User: The target is a DUF493 domain-containing protein from Lentisphaerota, possibly just one domain of it: MVHQPHNEQQLQFPLLWHGRLLTVAPGDDVAAAVEGIYGGMQLADGVIKRGRSSSGGKYQSWELHAQLPDRATMLALFAALEAIPGVKMLL

The starting binder is this nanobody: EVQLVESGGGLVQTGGSLRLSCTASGSTISSNPMGWYRQVPGTQYELVAGILRNGRITYEDSVKGRFTISRDNAKNTLYLQMNSLKPEDTGMYYCAGKFLFQPGASWGQGTQVTVSS

How does it sit?

Expert: All structures and binding outcomes here are computational estimates, not measurements. With each chain numbered sequentially, the nanobody covers a patch of target strands and an adjoining helix. In CDR2, Leu52 and Thr58 rest against target Lys88, Arg53 forms a salt bridge with Glu82, and Arg56 hydrogen-bonds to the backbone of Val87. In CDR3, Leu100 lies against target Met74 and Phe78, and Phe101 against Gln9. Binder Tyr37, Lys98 and Ala105 gather around target Leu91.

User: What does T58A+F101W do to the binder?

Expert: This candidate underperforms the starting design in silico. Alanine lacks the hydroxyl that lets Thr58 hydrogen-bond to target Lys88, and tryptophan adds bulk where Phe101 meets Gln9. No reliable pose emerges, and either substitution could be responsible.

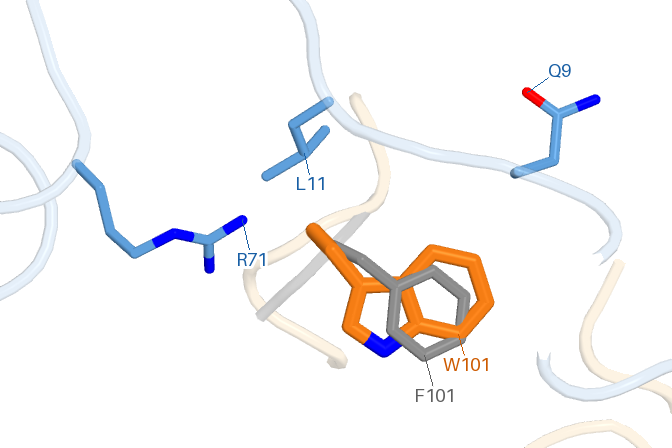
F101W laid onto the earlier pose near target Gln9, Leu11 and Arg71, with the old side chain gray, the new one orange and target residues blue. The close-ups each come from a single predicted structure, whose polar contacts are dashed; the text counts only contacts that most of the models share.

User: How about L52F, in CDR2?

Expert: It is predicted to weaken binding. Leu52 fits against target Lys88 and Met89, and a rigid aromatic ring may suit that space poorly, though the new placement is too uncertain to tell.

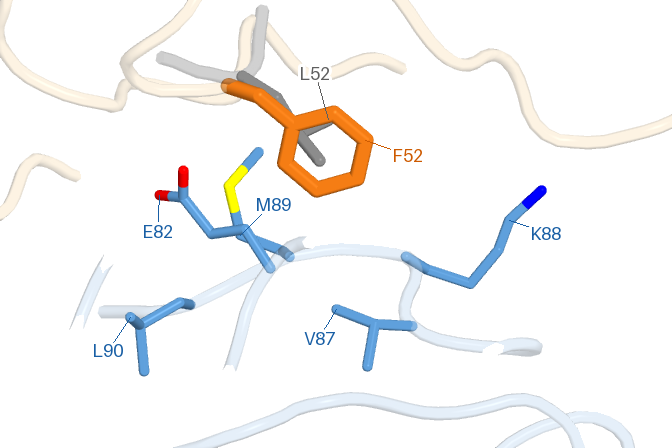
L52F beside target Glu82, Val87, Lys88, Met89 and Leu90.

User: And L52V?

Expert: Valine also comes out behind in the prediction, without a dependable pose. It is shorter and may not reach Lys88 and Met89. With both a larger and a smaller hydrophobic residue losing, leucine's shape seems to matter.

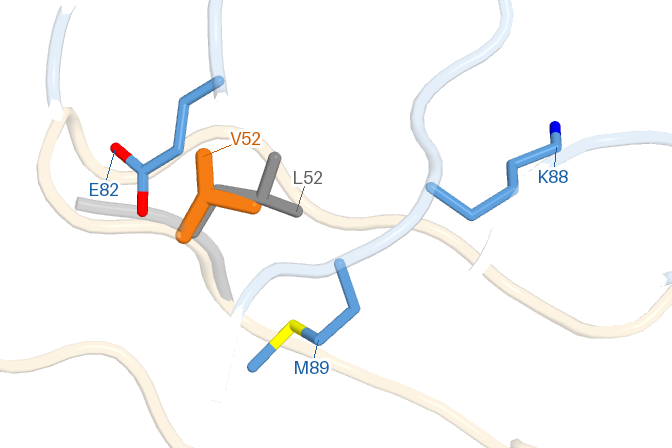
L52V beside target Glu82, Lys88 and Met89.

User: What happens with L52W+N54E?

Expert: The pair underperforms in silico. Tryptophan is bulkier still against Lys88 and Met89, while glutamate puts a negative charge where Asn54 grazes target Glu82. Crowding and repulsion are both plausible, but the complex is too poorly defined to show either.

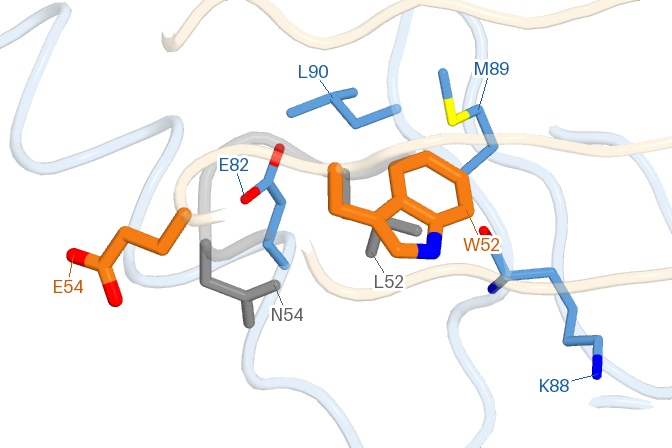
L52W+N54E laid onto the earlier pose near target Glu82, Lys88, Met89 and Leu90.

User: What about N54S+F101S?

Expert: It is predicted to strengthen binding greatly and becomes the current lead. Where Asn54 only grazes target Glu82, Ser54 hydrogen-bonds to it through both backbone and side chain; a small hydroxyl is a good partner for a carboxylate. Ser101 gives up phenylalanine's packing and just brushes Gln9 and Leu11.

Elsewhere, binder Asp61 gains a salt bridge with target Lys58, Glu46 hydrogen-bonds to Ser55, and Lys98 to the backbone of Leu91. The substitutions arrive together, so neither can take the credit alone.

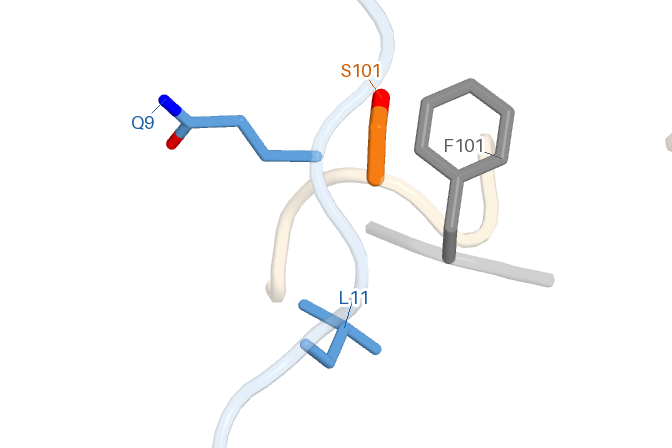
F101S beside target Gln9 and Leu11.

User: How does L100A, in CDR3, compare with that?

Expert: It falls far behind in the prediction. In the current lead, Leu100 rests on Met74 of the target helix. Alanine probably covers too little of that hydrophobic surface, although there is no trustworthy pose to confirm this.

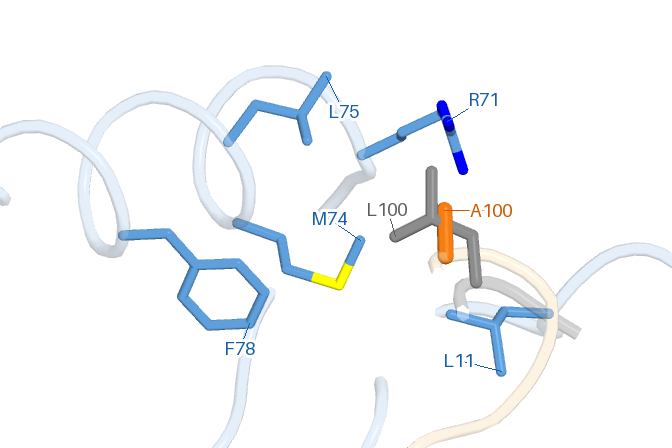
L100A near target Leu11, Arg71, Met74, Leu75 and Phe78.

User: And T58W+S101Q?

Expert: Predicted binding is much weaker, and the arrangement is unresolved. Thr58 sits against target Lys88 and hydrogen-bonds to its backbone, a close fit that tryptophan might disrupt. Glutamine also lengthens a side chain that only skims Gln9 and Leu11, so the cause stays open.

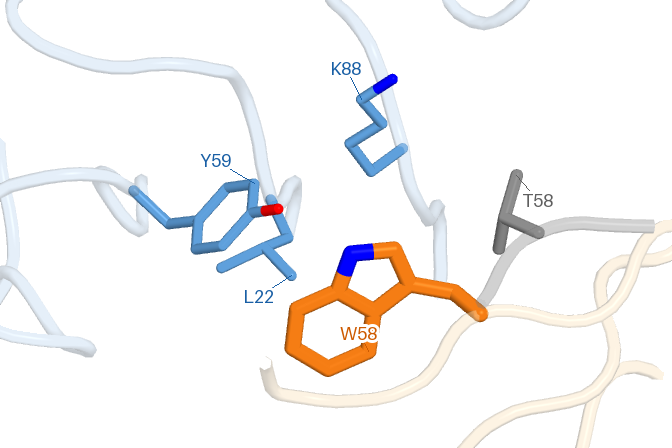
T58W near target Leu22, Tyr59 and Lys88.

User: What is the result for R56M+P103F?

Expert: This candidate underperforms by a wide margin in silico. Arg56 hydrogen-bonds to the backbone of target Glu82 and Val87, which methionine's side chain cannot do in the same way. Phenylalanine puts a large ring where Pro103 meets Leu15. Either could explain why no convincing pose appears.

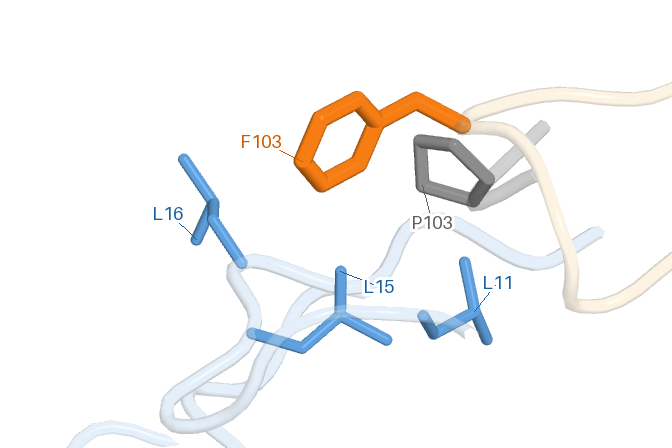
P103F laid onto the earlier pose near target Leu11, Leu15 and Leu16.

User: How does G26S+I51E fare?

Expert: It comes out about level in the prediction, so the current lead stays. In CDR1, Gly26 has no steady contact and Ser26 merely brushes target His6. Residue 51 grazes Met89 as either isoleucine or glutamate. Both positions appear peripheral. Binder Leu100 also loses its packing on Met74 without evident cost, so that contact alone may not explain the L100A result.

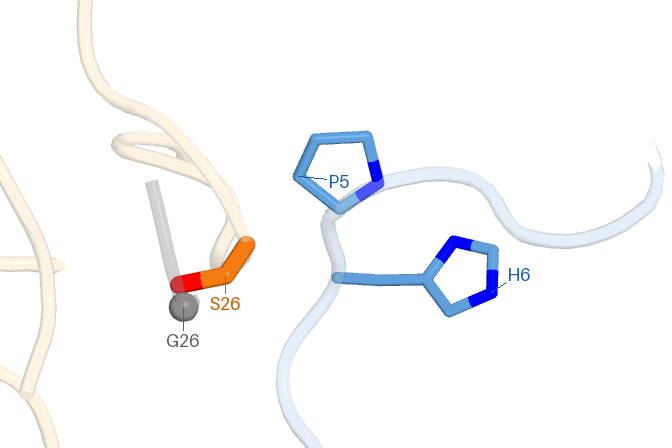
G26S near target Pro5 and His6.

User: What does P103A do?

Expert: It outperforms the current lead in silico and replaces it, keeping Ser54 and Ser101. Ala103 retains the packing on target Leu15 and adds a backbone-to-backbone hydrogen bond with His18. Proline has no amide hydrogen and restricts the backbone, so removing it plausibly lets CDR3 pair with this strand.

Binder Pro33 now settles on target Phe78 and Leu90, and Ala96 on Leu91, while the hydrogen bonds from Glu46 to Ser55 and from Lys98 to Leu91 disappear.

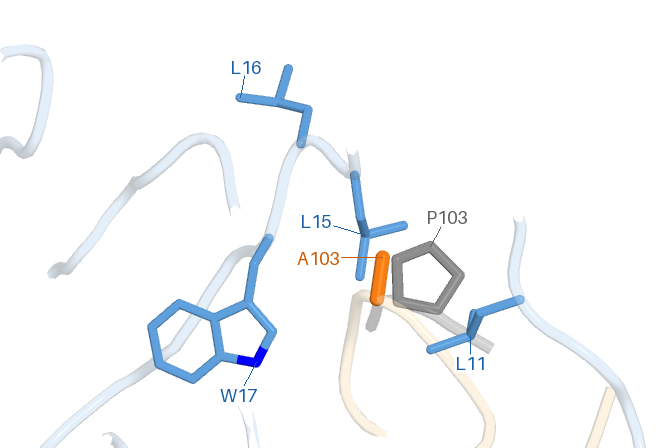
P103A beside target Leu11, Leu15, Leu16 and Trp17.

User: What about P33A+K98L, in CDR1 and CDR3?

Expert: Together they are predicted to weaken binding. Ala33 only skims target Glu82, Met89 and Leu90, losing proline's snug contact with Phe78 and Leu90. Leu98 keeps lysine's packing on Phe78, Leu90 and Leu91, but loses Trp17 and the hydrogen bond to the His18 backbone. Some contacts appear elsewhere, including Ala103 with target Leu11, while CDR2 loosens at Phe78, Glu82 and Lys88.

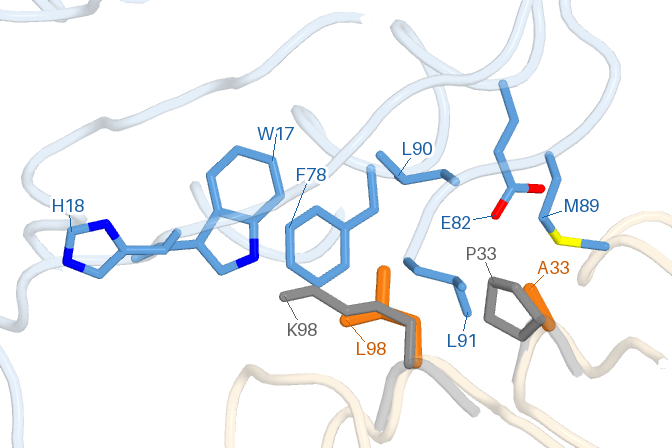
P33A+K98L among target Trp17, His18, Phe78, Glu82, Met89, Leu90 and Leu91.

User: And K98L alone?

Expert: It comes out far behind in the prediction. Again the Trp17 contact and His18 hydrogen bond go, and binder Pro33 and Ala96 lose their packing too. Lysine seems to do two jobs: its long carbon chain lies against hydrophobic residues while its amino group can reach a backbone carbonyl. Leucine supplies only the hydrophobic part.

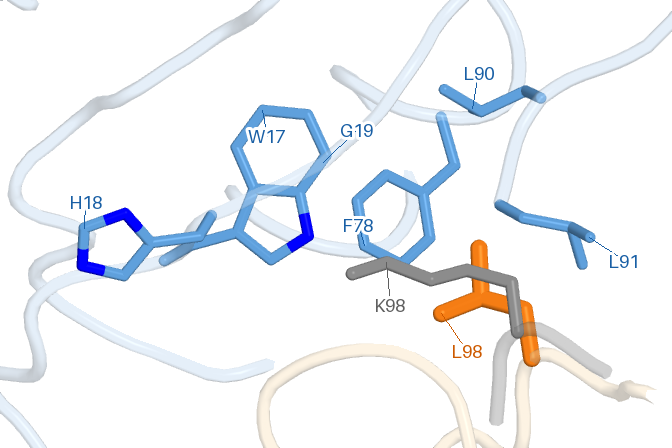
K98L among target Trp17, His18, Gly19, Phe78, Leu90 and Leu91.

User: How does P33A+Q102L turn out?

Expert: It underperforms heavily in silico. Ala33 again lacks proline's packing on target Phe78 and Leu90. Gln102 lightly touches Leu11 and Met74, and leucine grazes only Leu11, so the added hydrophobicity finds little use. Despite some new framework contacts, binder Ser54 loses its side-chain hydrogen bond to Glu82, and Leu52 slips off Lys88.

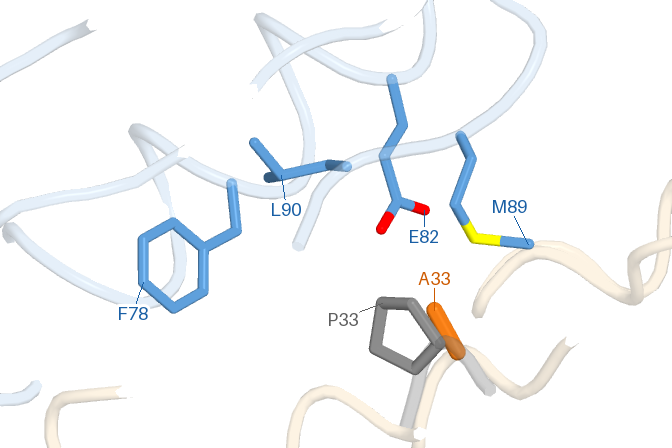
P33A near target Phe78, Glu82, Met89 and Leu90.

User: What about K98L+Q102L?

Expert: This pair is predicted to weaken binding. Leu98 once more misses target Trp17 and the His18 backbone, and Leu102 hardly reaches Leu11. Binder Pro33 and Arg53 both come off Phe78. The setback is smaller than for K98L alone, perhaps helped by new contacts from Ala103 to target Leu11 and between the two chains' Tyr59 residues.

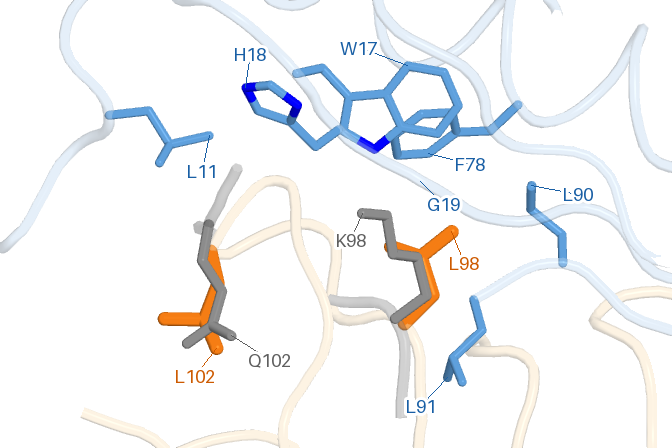
K98L+Q102L near target Leu11, Trp17, His18, Gly19, Phe78, Leu90 and Leu91.

User: And R53Y+G97D?

Expert: The candidate lands far behind in the prediction, with no settled pose. Arg53 lies on target Phe78 and hydrogen-bonds to Glu82 through its backbone; tyrosine changes the shape and removes a positive charge near that acid. Aspartate adds a charge where Gly97 skims hydrophobic Leu91. Their effects cannot be separated.

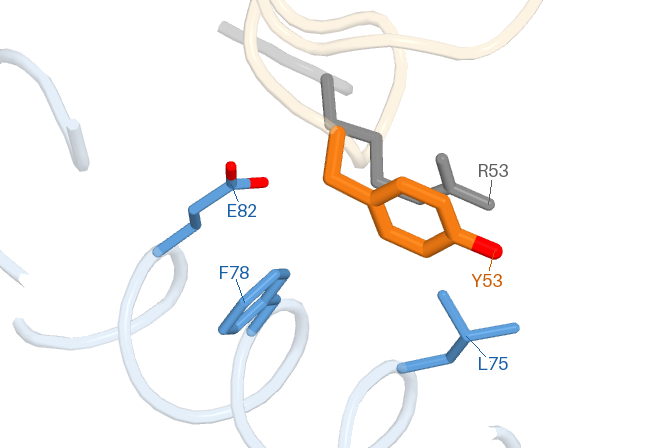
R53Y near target Leu75, Phe78 and Glu82.

User: What does Q102L do by itself?

Expert: It is predicted to weaken binding sharply. Glutamine's light touch on target Leu11 and Met74 gives way to no steady contact. Binder Pro33 leaves Phe78, Leu47 leaves Met89, and Gln44 loses a hydrogen bond to Arg52, while Thr28 and Glu60 gain contacts. The local change explains little of so large a drop, and the binder may be shifting as a whole. The contacts also leave unclear why K98L and Q102L do less harm together than apart.

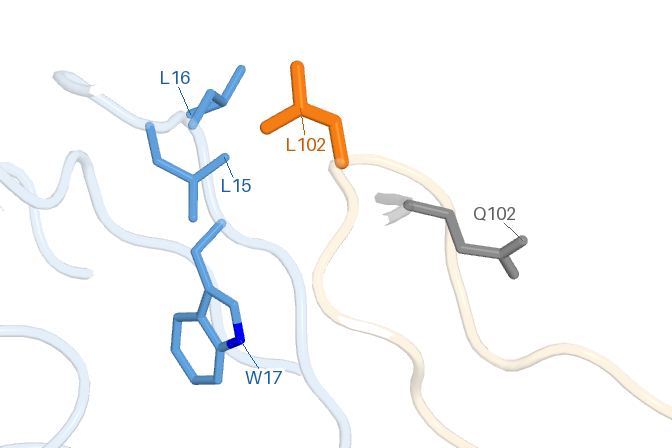
Q102L near target Leu15, Leu16 and Trp17, with the old binder laid onto the new pose.

User: How about G104R, in CDR3?

Expert: It comes out ahead in the prediction and becomes the current lead. Gly104 only brushes target His18, whereas arginine lies against it and hydrogen-bonds to it. A long side chain with a polar tip seems well suited to that histidine, even though binder Lys98 loses its packing on Leu90.

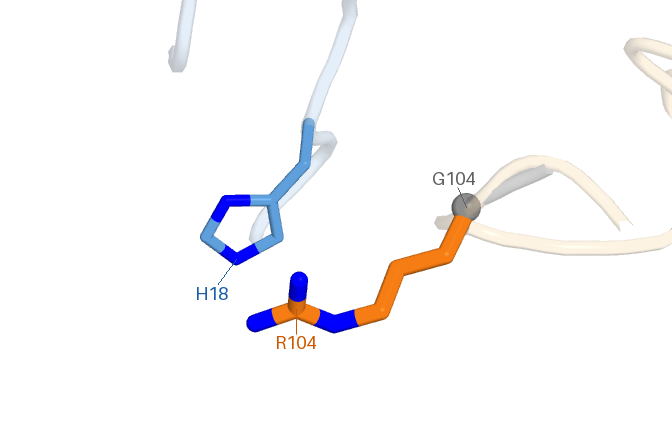
G104R beside target His18.

User: Which design is best overall?

Expert: The one carrying N54S+F101S+P103A+G104R, which far outperforms the starting design in silico and has a confidently modelled interface: EVQLVESGGGLVQTGGSLRLSCTASGSTISSNPMGWYRQVPGTQYELVAGILRSGRITYEDSVKGRFTISRDNAKNTLYLQMNSLKPEDTGMYYCAGKFLSQARASWGQGTQVTVSS

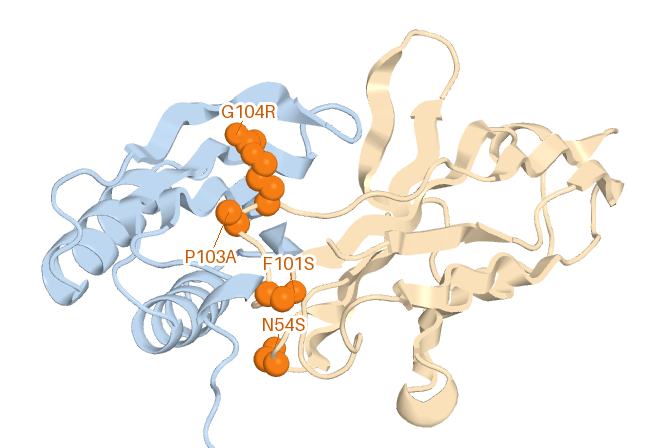
The whole final complex, with the target pale blue, the binder pale orange and the side chains that differ from the start as orange spheres.

User: So what does this target want from a binder?

Expert: The predictions favor covering its hydrophobic patch while hydrogen-bonding around the edges. Binder Leu100 covers target Met74, Leu75 and Phe78, and Pro33 meets Phe78 and Leu90. Tyr37, Ala96, Ala105 and Trp107 surround target Leu91. Position 98 does better with lysine, which both packs and reaches the His18 backbone.

Along that strand, the predictions favor alanine at binder position 103, free to pair its backbone with His18, and arginine at 104 to engage the same residue.

In CDR2, they favor leucine at 52 against target Lys88 and Met89. Arg53, Ser54, Arg56 and Thr58 supply hydrogen bonds to Glu82, Val87 and Lys88, while framework Asp61 pairs with target Lys58. The preferences at 53, 54, 56 and 58, like those for Pro33 and Ser101, are less certain because those positions only change in pairs.

The substitutions to avoid, by these predictions, are phenylalanine or valine at 52, alanine at 100, and leucine at 98 or 102. Every candidate that introduces an aromatic ring also comes out behind, so closely fitting side chains and well-placed hydrogen bonds look more promising here than added hydrophobic bulk.